# Swapping side chains on a minibinder for an Acinetobacter protein

The target is a DUF3887 domain-containing protein from Acinetobacter.

Target sequence: MKKLYKISLISSAFILGACDQVKNFSDQKKQELVAKLEQKMNEKMRELTEQEEQNAEALYIAIRDKDVATIEKLLEPQAYQEMQDDETALLELSSYIPYYDPLLKKERISFGNQYYVGEGHFVIATYLYDYGKSQNRYTVTFRADQTQKNIAGINIHRTFYSSQMKFN

Starting binder: MKIYLFNWKDLVKDEKGKRYRVTTNIIIIDDEDDDGRIIIVIIIRIYDEDGNVTTYIFIFTIYHPR

Here is the predicted structure of the unmutated complex.
Amino acid sequence: MKKLYKISLISSAFILGACDQVKNFSDQKKQELVAKLEQKMNEKMRELTEQEEQNAEALYIAIRDKDVATIEKLLEPQAYQEMQDDETALLELSSYIPYYDPLLKKERISFGNQYYVGEGHFVIATYLYDYGKSQNRYTVTFRADQTQKNIAGINIHRTFYSSQMKFN
Amino acid sequence: MKIYLFNWKDLVKDEKGKRYRVTTNIIIIDDEDDDGRIIIVIIIRIYDEDGNVTTYIFIFTIYHPR
Repeated sequence: MKKLYKISLISSAFILGACDQVKNFSDQKKQELVAKLEQKMNEKMRELTEQEEQNAEALYIAIRDKDVATIEKLLEPQAYQEMQDDETALLELSSYIPYYDPLLKKERISFGNQYYVGEGHFVIATYLYDYGKSQNRYTVTFRADQTQKNIAGINIHRTFYSSQMKFN
Repeated sequence: MKIYLFNWKDLVKDEKGKRYRVTTNIIIIDDEDDDGRIIIVIIIRIYDEDGNVTTYIFIFTIYHPR
């Protein structure tokens, strides 16, 4: 099978990577092996689509506004059900997002892929929303093999600048 | 045989505010039908603002007999 041949090539490279076997490689051949592994790995990884970027932003706004209809459109059914089962979850998340504070800067500070061969593929992004006196780290998890309702989860972590306390 | 692939890109600042891009690639192969061997390859690349790259490579073999 074609899949088995690709797996066999990866397995052969890792057998050569065993402790003592790795020591027998020249530095040039080790670098060539690593580059080939990274190339094969990167061929399976992907960036967010433009629609996924828009959906992540739309979900952030929908959470701020408690717009349940939009949230349902964007979340996968299981994640939506989990949110609905905890009546405080949306209220708590919504409370982290300033409604009237101007957004000063938004930046994606982390991005990654998790690929479980034969089981699933996830794409995860973390955005930093800076409001000046506070900031939010907004993490969005996508199921990469779906195009609709493919946000599997989110998290919002709010931080205040220590100077804002002034013994607050 | 199970294969897990993790690819990560982070923006990191040092104490002086200098920015780096850090990429992490992790490959895990669990060869269940042999001697319970797990092979882990970790590749970390740090790119500074001038385009210089520092690379760290870690290769581990773990055995979990049954």

Nothing here is measured: every structure and every effect on binding is a computed prediction.

## I3→T + R19→W

Would I3→T + R19→W strengthen the binder's grip on the target? No, the predicted grip is far weaker.

In the starting design, our first baseline, binder I3 in strand 1 rests against target V117 and shares a backbone hydrogen bond with it. Binder R19, in strand 2, forms a salt bridge with target E107. The variant has no reliable bound structure. Losing either the hydrophobic contact or the charge pair could be responsible, and the baseline stays.

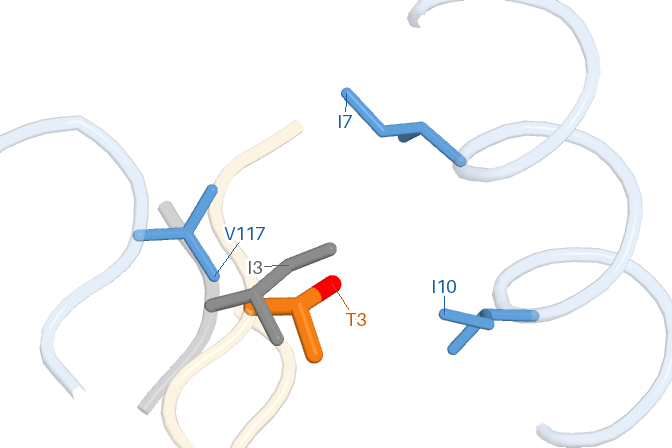
I3→T laid onto the baseline pose near target I7, I10 and V117, with the old side chain gray, the new one orange and target residues blue. Each close-up shows one of several predicted models, with close polar atoms joined by dashes; the description keeps to bonds found in a majority of the models.

## D10→F + L11→K

Would D10→F + L11→K be a step backward? Yes, predicted binding worsens sharply.

Both positions lie in binder strand 1. D10 hydrogen-bonds to target S110, while L11 touches target E107 and I109 and pairs with the latter's backbone. After the swaps, the binder cannot be placed with confidence. Phenylalanine cannot replace aspartate's hydrogen bond, but this variant alone cannot assign blame.

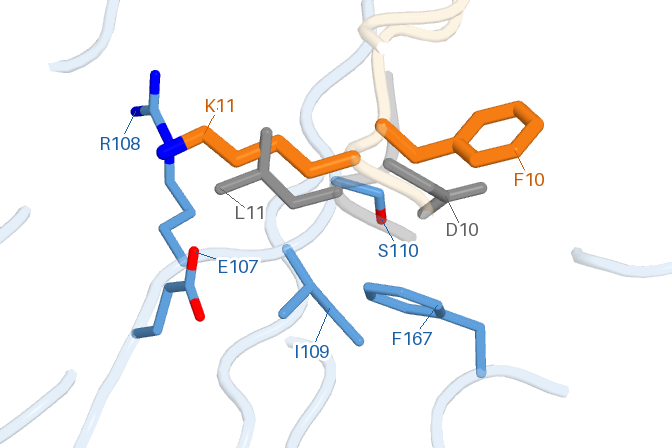
D10→F and L11→K beside target E107, R108, I109 and S110.

## F6→Y + R19→N

Is the F6→Y + R19→N variant worth pursuing? No, it is predicted to bind worse.

Binder F6, in strand 1, lies against target Q114 and Y116, whereas tyrosine contacts target I10 instead. Asparagine gives up the salt bridge to target E107, and binder I3 stops packing against target V117. Either swap could account for the decline.

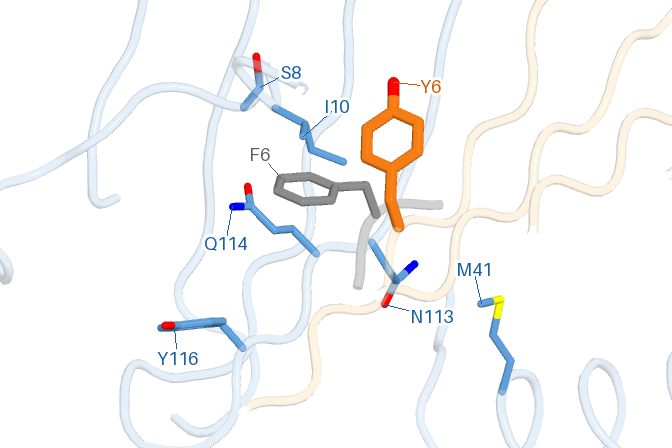
F6→Y with target I10, Q114 and Y116.

## L11→K + I62→F

Does L11→K + I62→F improve complementarity at the interface? Yes, predicted binding improves, and this becomes the baseline.

Binder K11 keeps the backbone hydrogen bond to target I109 and adds a salt bridge to target E107 as the pose shifts. Binder position 62, in strand 4, makes no lasting contact before or after. The charge pair is the likelier explanation, although the swaps are not tested separately. Lysine's acceptance here also points to D10→F as the earlier problem.

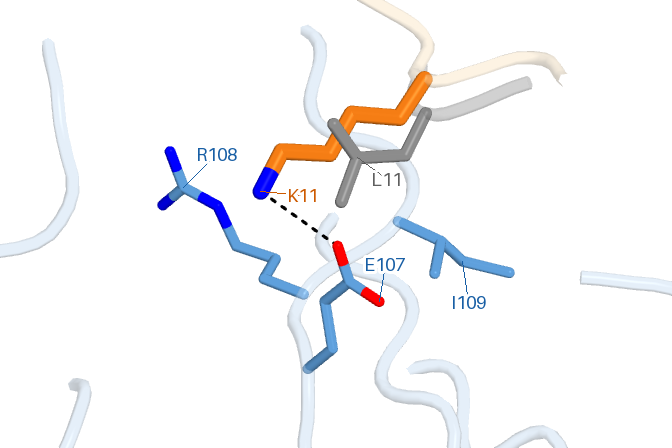
L11→K beside target E107, R108 and I109.

## F6→Y + D34→M

Does F6→Y + D34→M improve or worsen binding? It worsens it, according to the prediction.

Tyrosine again leaves target Q114 and Y116, this time only grazing M41 and N113. The binder's loop residue 34 loses a faint contact with target K2, and the altered pose brings binder F62 against target C19. Both tyrosine variants lose the same packing, which suggests the added hydroxyl fits poorly, though neither isolates it.

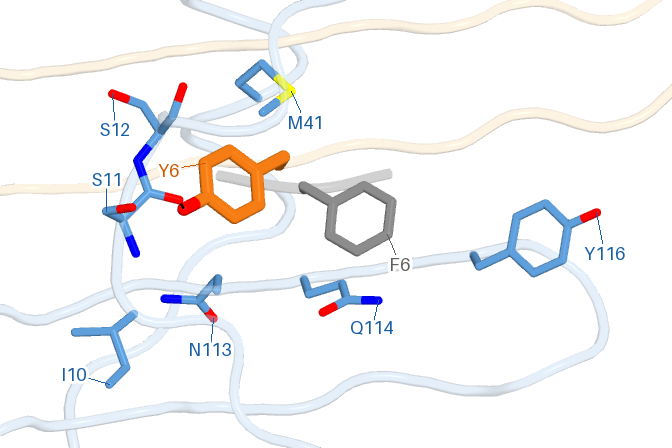
F6→Y among target M41, N113, Q114 and Y116.

## L5→I + K9→V

Is L5→I + K9→V likely to harm binding? Yes, it is predicted to be harmful.

Binder L5, in strand 1, nestles among target M41, K44, M45 and Y115. Isoleucine branches closer to the backbone and no longer reaches M45. Both swapped positions keep their backbone hydrogen bonds, to target Y115 and F111, but the pose moves and binder F6 loses target Y116. Poorer side-chain fit is a plausible cause.

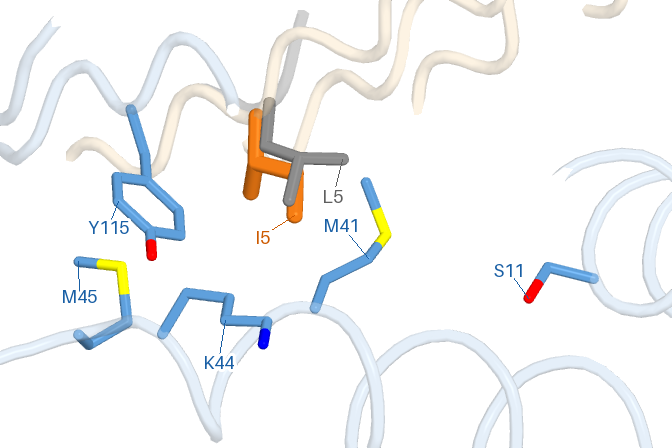
L5→I among target M41, K44, M45 and Y115.

## W8→F

Would W8→F tighten the binder's hold? Yes, it strengthens predicted binding and joins the baseline.

Binder W8, midway along strand 1, covers target F111, G112, Q114 and I124. Phenylalanine lets go of F111 but keeps the rest in an adjusted pose. Glycine has no side chain, so target G112 probably leaves room for a flat ring, and the smaller ring may settle there more comfortably.

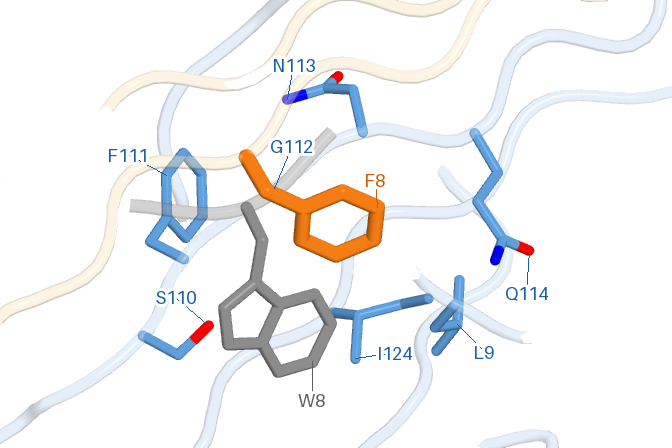
W8→F over target F111, G112, Q114 and I124.

## I3→V + D10→L

Would I3→V + D10→L set this binder back? Yes, computed binding is much worse.

Valine shortens the binder side chain that meets target V117, and leucine removes the group that hydrogen-bonds to target S110. No dependable pose emerges, so the new contacts are unknown. Both positions also changed in earlier variants that fared badly, leaving both under suspicion.

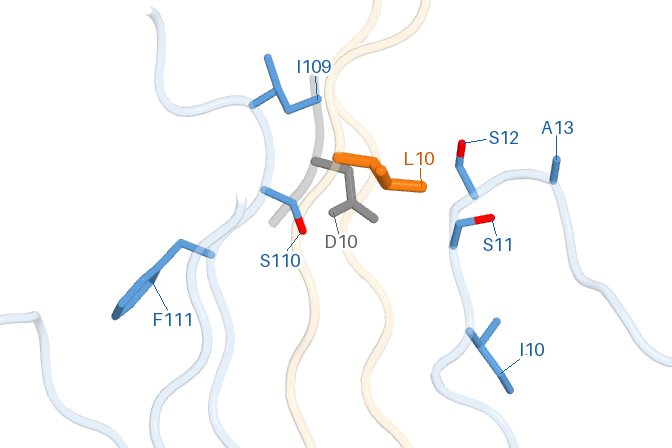
D10→L laid onto the baseline pose near target I109, S110 and F111.

## K11→E

Is K11→E worth taking further? No, it is expected to bind far worse.

This single swap reverses the charge of the binder residue that pairs with target E107, and the complex no longer has a trustworthy structure. Repulsion between the carboxylates is the natural inference. It fits the series at this position: neutral leucine is tolerated, positive lysine can form a salt bridge, and negative glutamate is strongly disfavored.

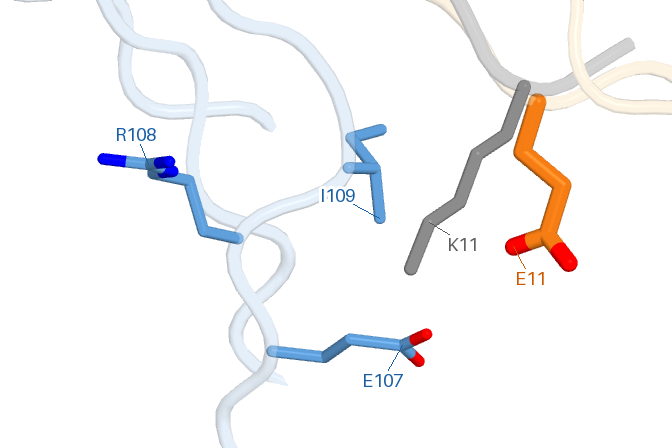
K11→E beside target E107, R108 and I109.

## Y4→K + D30→Q

Does Y4→K + D30→Q make the surfaces a better match? No, predicted binding is about the same, so the baseline stays.

Although the pose shifts, lysine at binder position 4 in strand 1 leans on target Y116 as tyrosine does. Its long carbon chain may stand in for the ring. Binder position 30, in strand 2, has no consistent target contact with either side chain.

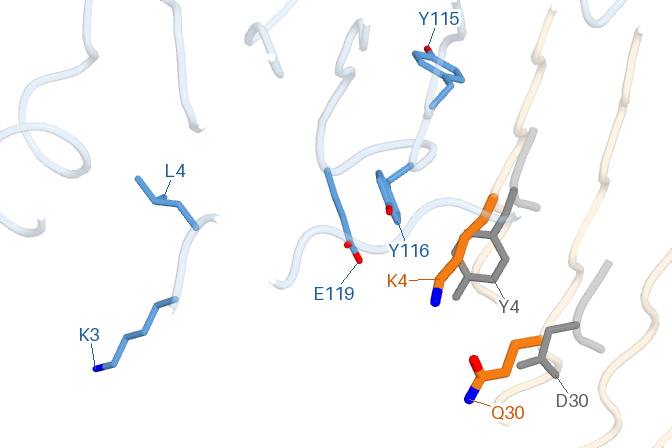
Y4→K and D30→Q with target K3, L4, Y115, Y116 and E119.

## K2→Q + K9→I

Does K2→Q + K9→I help or hurt binding? It hurts predicted binding badly.

Binder position 2 loses a glancing contact with target E119. Binder I9 keeps the backbone bond to target F111 and reaches target M45, while the shifted pose puts binder I59 against target F25. These contacts do not explain so large a drop. Removing two positive charges from strand 1 might matter, and added hydrophobic contact is evidently no guarantee of improvement.

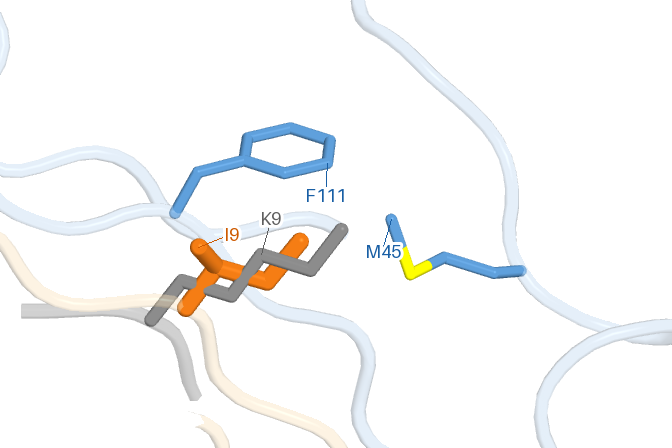
K9→I with target M45 and F111.

## D10→T

Is D10→T likely to damage binding? Yes, the predicted damage is large.

Threonine still hydrogen-bonds to target S110 and also packs against it. The pose changes, however, bringing binder K13 near the like-charged target K105, even as binder I43 and I57 gain contacts with target L37 and K30. A hydrogen bond alone is apparently not enough at position 10. Aspartate's charge or shape may help keep the strand favorably placed.

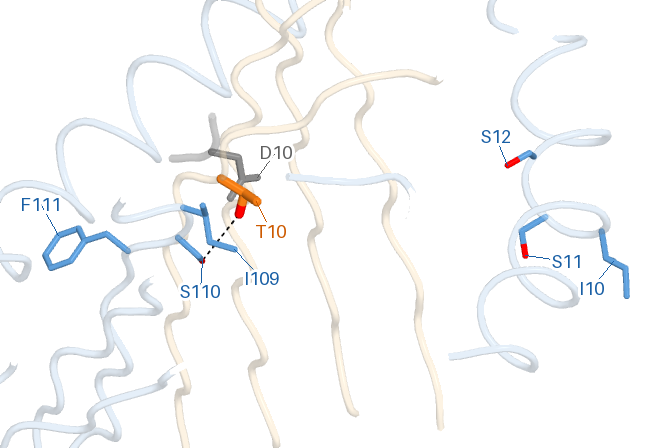
D10→T beside target I109, S110 and F111.

## D31→E + I43→W

Would D31→E + I43→W strengthen the grip on the target? Yes, modelled binding is stronger, and both swaps enter the baseline.

Binder I43, in strand 3, touches V34 and E38 on a target helix. Tryptophan keeps those contacts, extends to target L37 and M41, and hydrogen-bonds to E38. Its broad ring and NH group seem well suited to a hydrophobic patch with an acidic edge. Binder E31, in a loop, gains contact with target L16, so it may share the credit.

As the pose adjusts, binder N7 replaces binder N25 against target M41, and binder L5 and I57 pick up target K44 and K30, respectively.

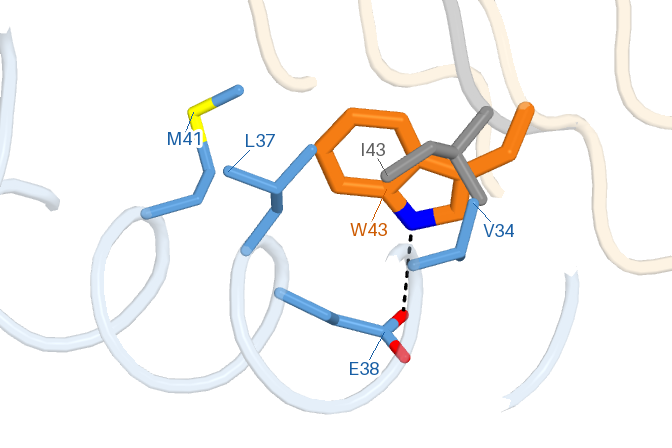
I43→W against target V34, L37, E38 and M41.

## D10→V + R45→N

Would D10→V + R45→N be a move backward? Yes, predicted binding falls steeply.

Valine cannot make binder D10's side-chain hydrogen bond to target S110. Asparagine, short and neutral, cannot reproduce the salt bridge from binder R45, in strand 3, to target E38. No credible bound arrangement results. Since every replacement of D10 accompanies a large loss, the cost of changing R45 remains unclear.

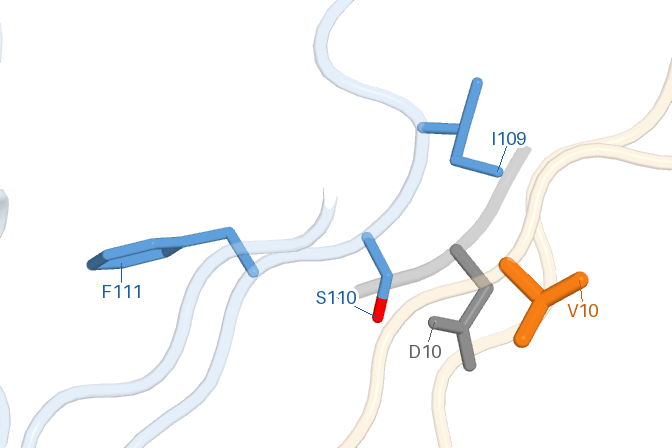
D10→V laid onto the baseline pose beside target I109, S110 and F111.

## R37→K + W43→V

Does the R37→K + W43→V variant merit pursuing? No, its computed binding is worse.

Both swaps are in binder strand 3. Lysine fails to keep arginine's salt bridge to target D20. Valine touches only target E38, giving up the hydrogen bond and the packing against V34, L37 and M41. In the new pose, binder I57 loses target K30 and Q31. Binder N25 engages target E38 and M41, and binder I44 meets target I15, but these gains apparently do not compensate.

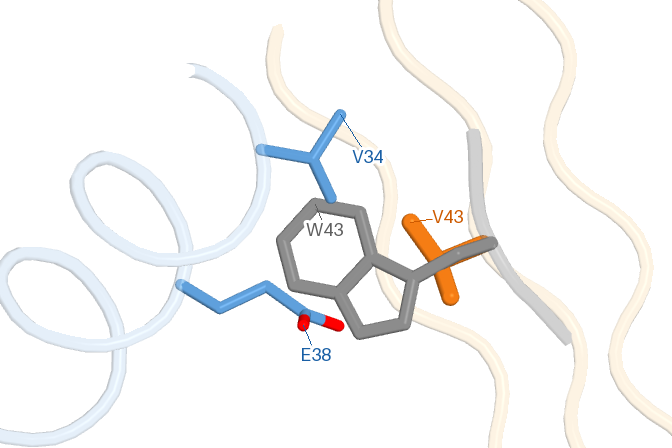
W43→V near target V34 and E38, with the baseline binder laid onto the new pose.

## R37→G

Does R37→G improve the fit between binder and target? No, predicted binding is essentially unchanged, and the baseline keeps arginine.

Glycine removes the binder's salt bridge to target D20 at no evident cost, so that charge pair looks dispensable. This also makes W43→V the likelier cause of the previous variant's decline.

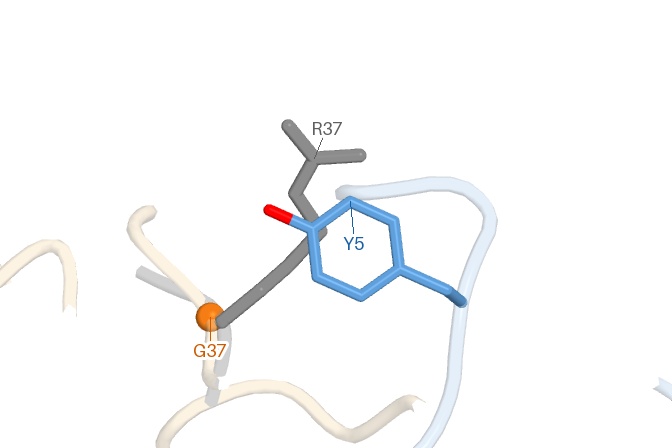
R37→G with target Y5, with the baseline binder laid onto the new pose.

## F8→L

Is binding better or worse with F8→L? It is predicted to be worse, so phenylalanine stays.

Binder F8 sits against target G112, Q114 and I124, whereas leucine merely brushes target S110, F111 and G112. The pose shifts, and binder I59 meets target F25. With phenylalanine outperforming both tryptophan and leucine, the site appears to prefer a flat aromatic ring of modest size.

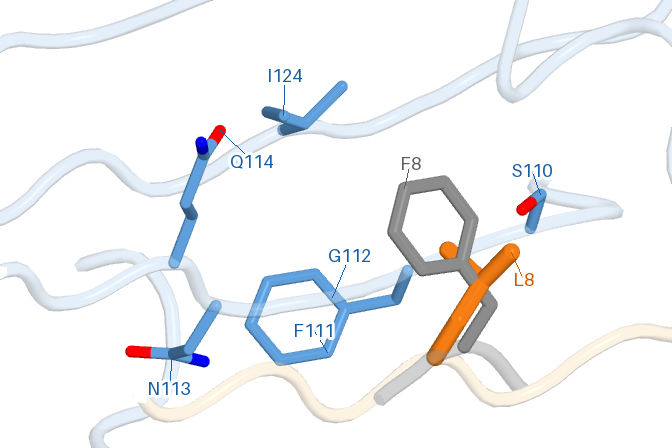
F8→L with target S110, F111, G112, Q114 and I124.

## The design with W8→F + L11→K + D31→E + I43→W + I62→F

The best design overall is the baseline established by D31→E + I43→W. It is predicted to bind far better than the start, with a confidently modelled interface.

Final binder: MKIYLFNFKDKVKDEKGKRYRVTTNIIIIDEEDDDGRIIIVIWIRIYDEDGNVTTYIFIFTFYHPR

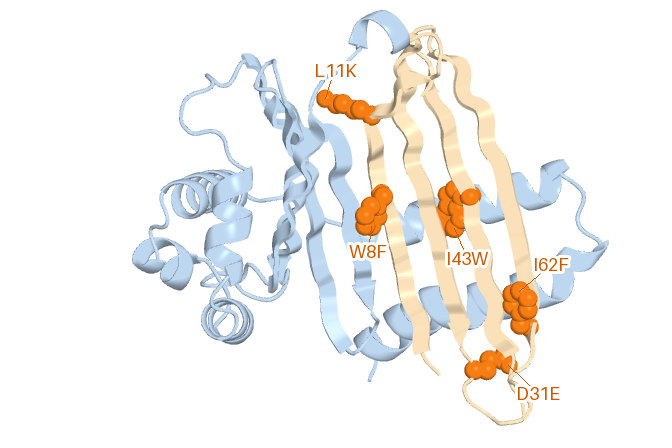
The final complex, with the target pale blue, the binder pale orange and the side chains that differ from the start as orange spheres.

## What this target wants from a binder

The predictions favor a binder whose first strand pairs with the target's I109 to V117 stretch, through backbone hydrogen bonds from binder positions 3, 5, 7, 9 and 11. Single swaps give the clearest side-chain preferences: phenylalanine at 8 over target G112, aspartate at 10 beside target S110, and lysine rather than glutamate at 11 facing target E107. Paired swaps suggest, less firmly, keeping binder I3, L5 and F6 for hydrophobic packing, along with K2 and K9.

The target's helices offer a second surface. Here the predictions favor a broad aromatic, binder W43, across target V34, L37, E38 and M41, with binder R45 also pairing with E38. Binder positions 4, 30 and 37 look more forgiving.

The changes to avoid, on these predictions, are replacing binder D10, putting a negative charge at 11 and losing the ring at 8, and probably also adding a hydroxyl at 6 or shrinking the side chain at 43.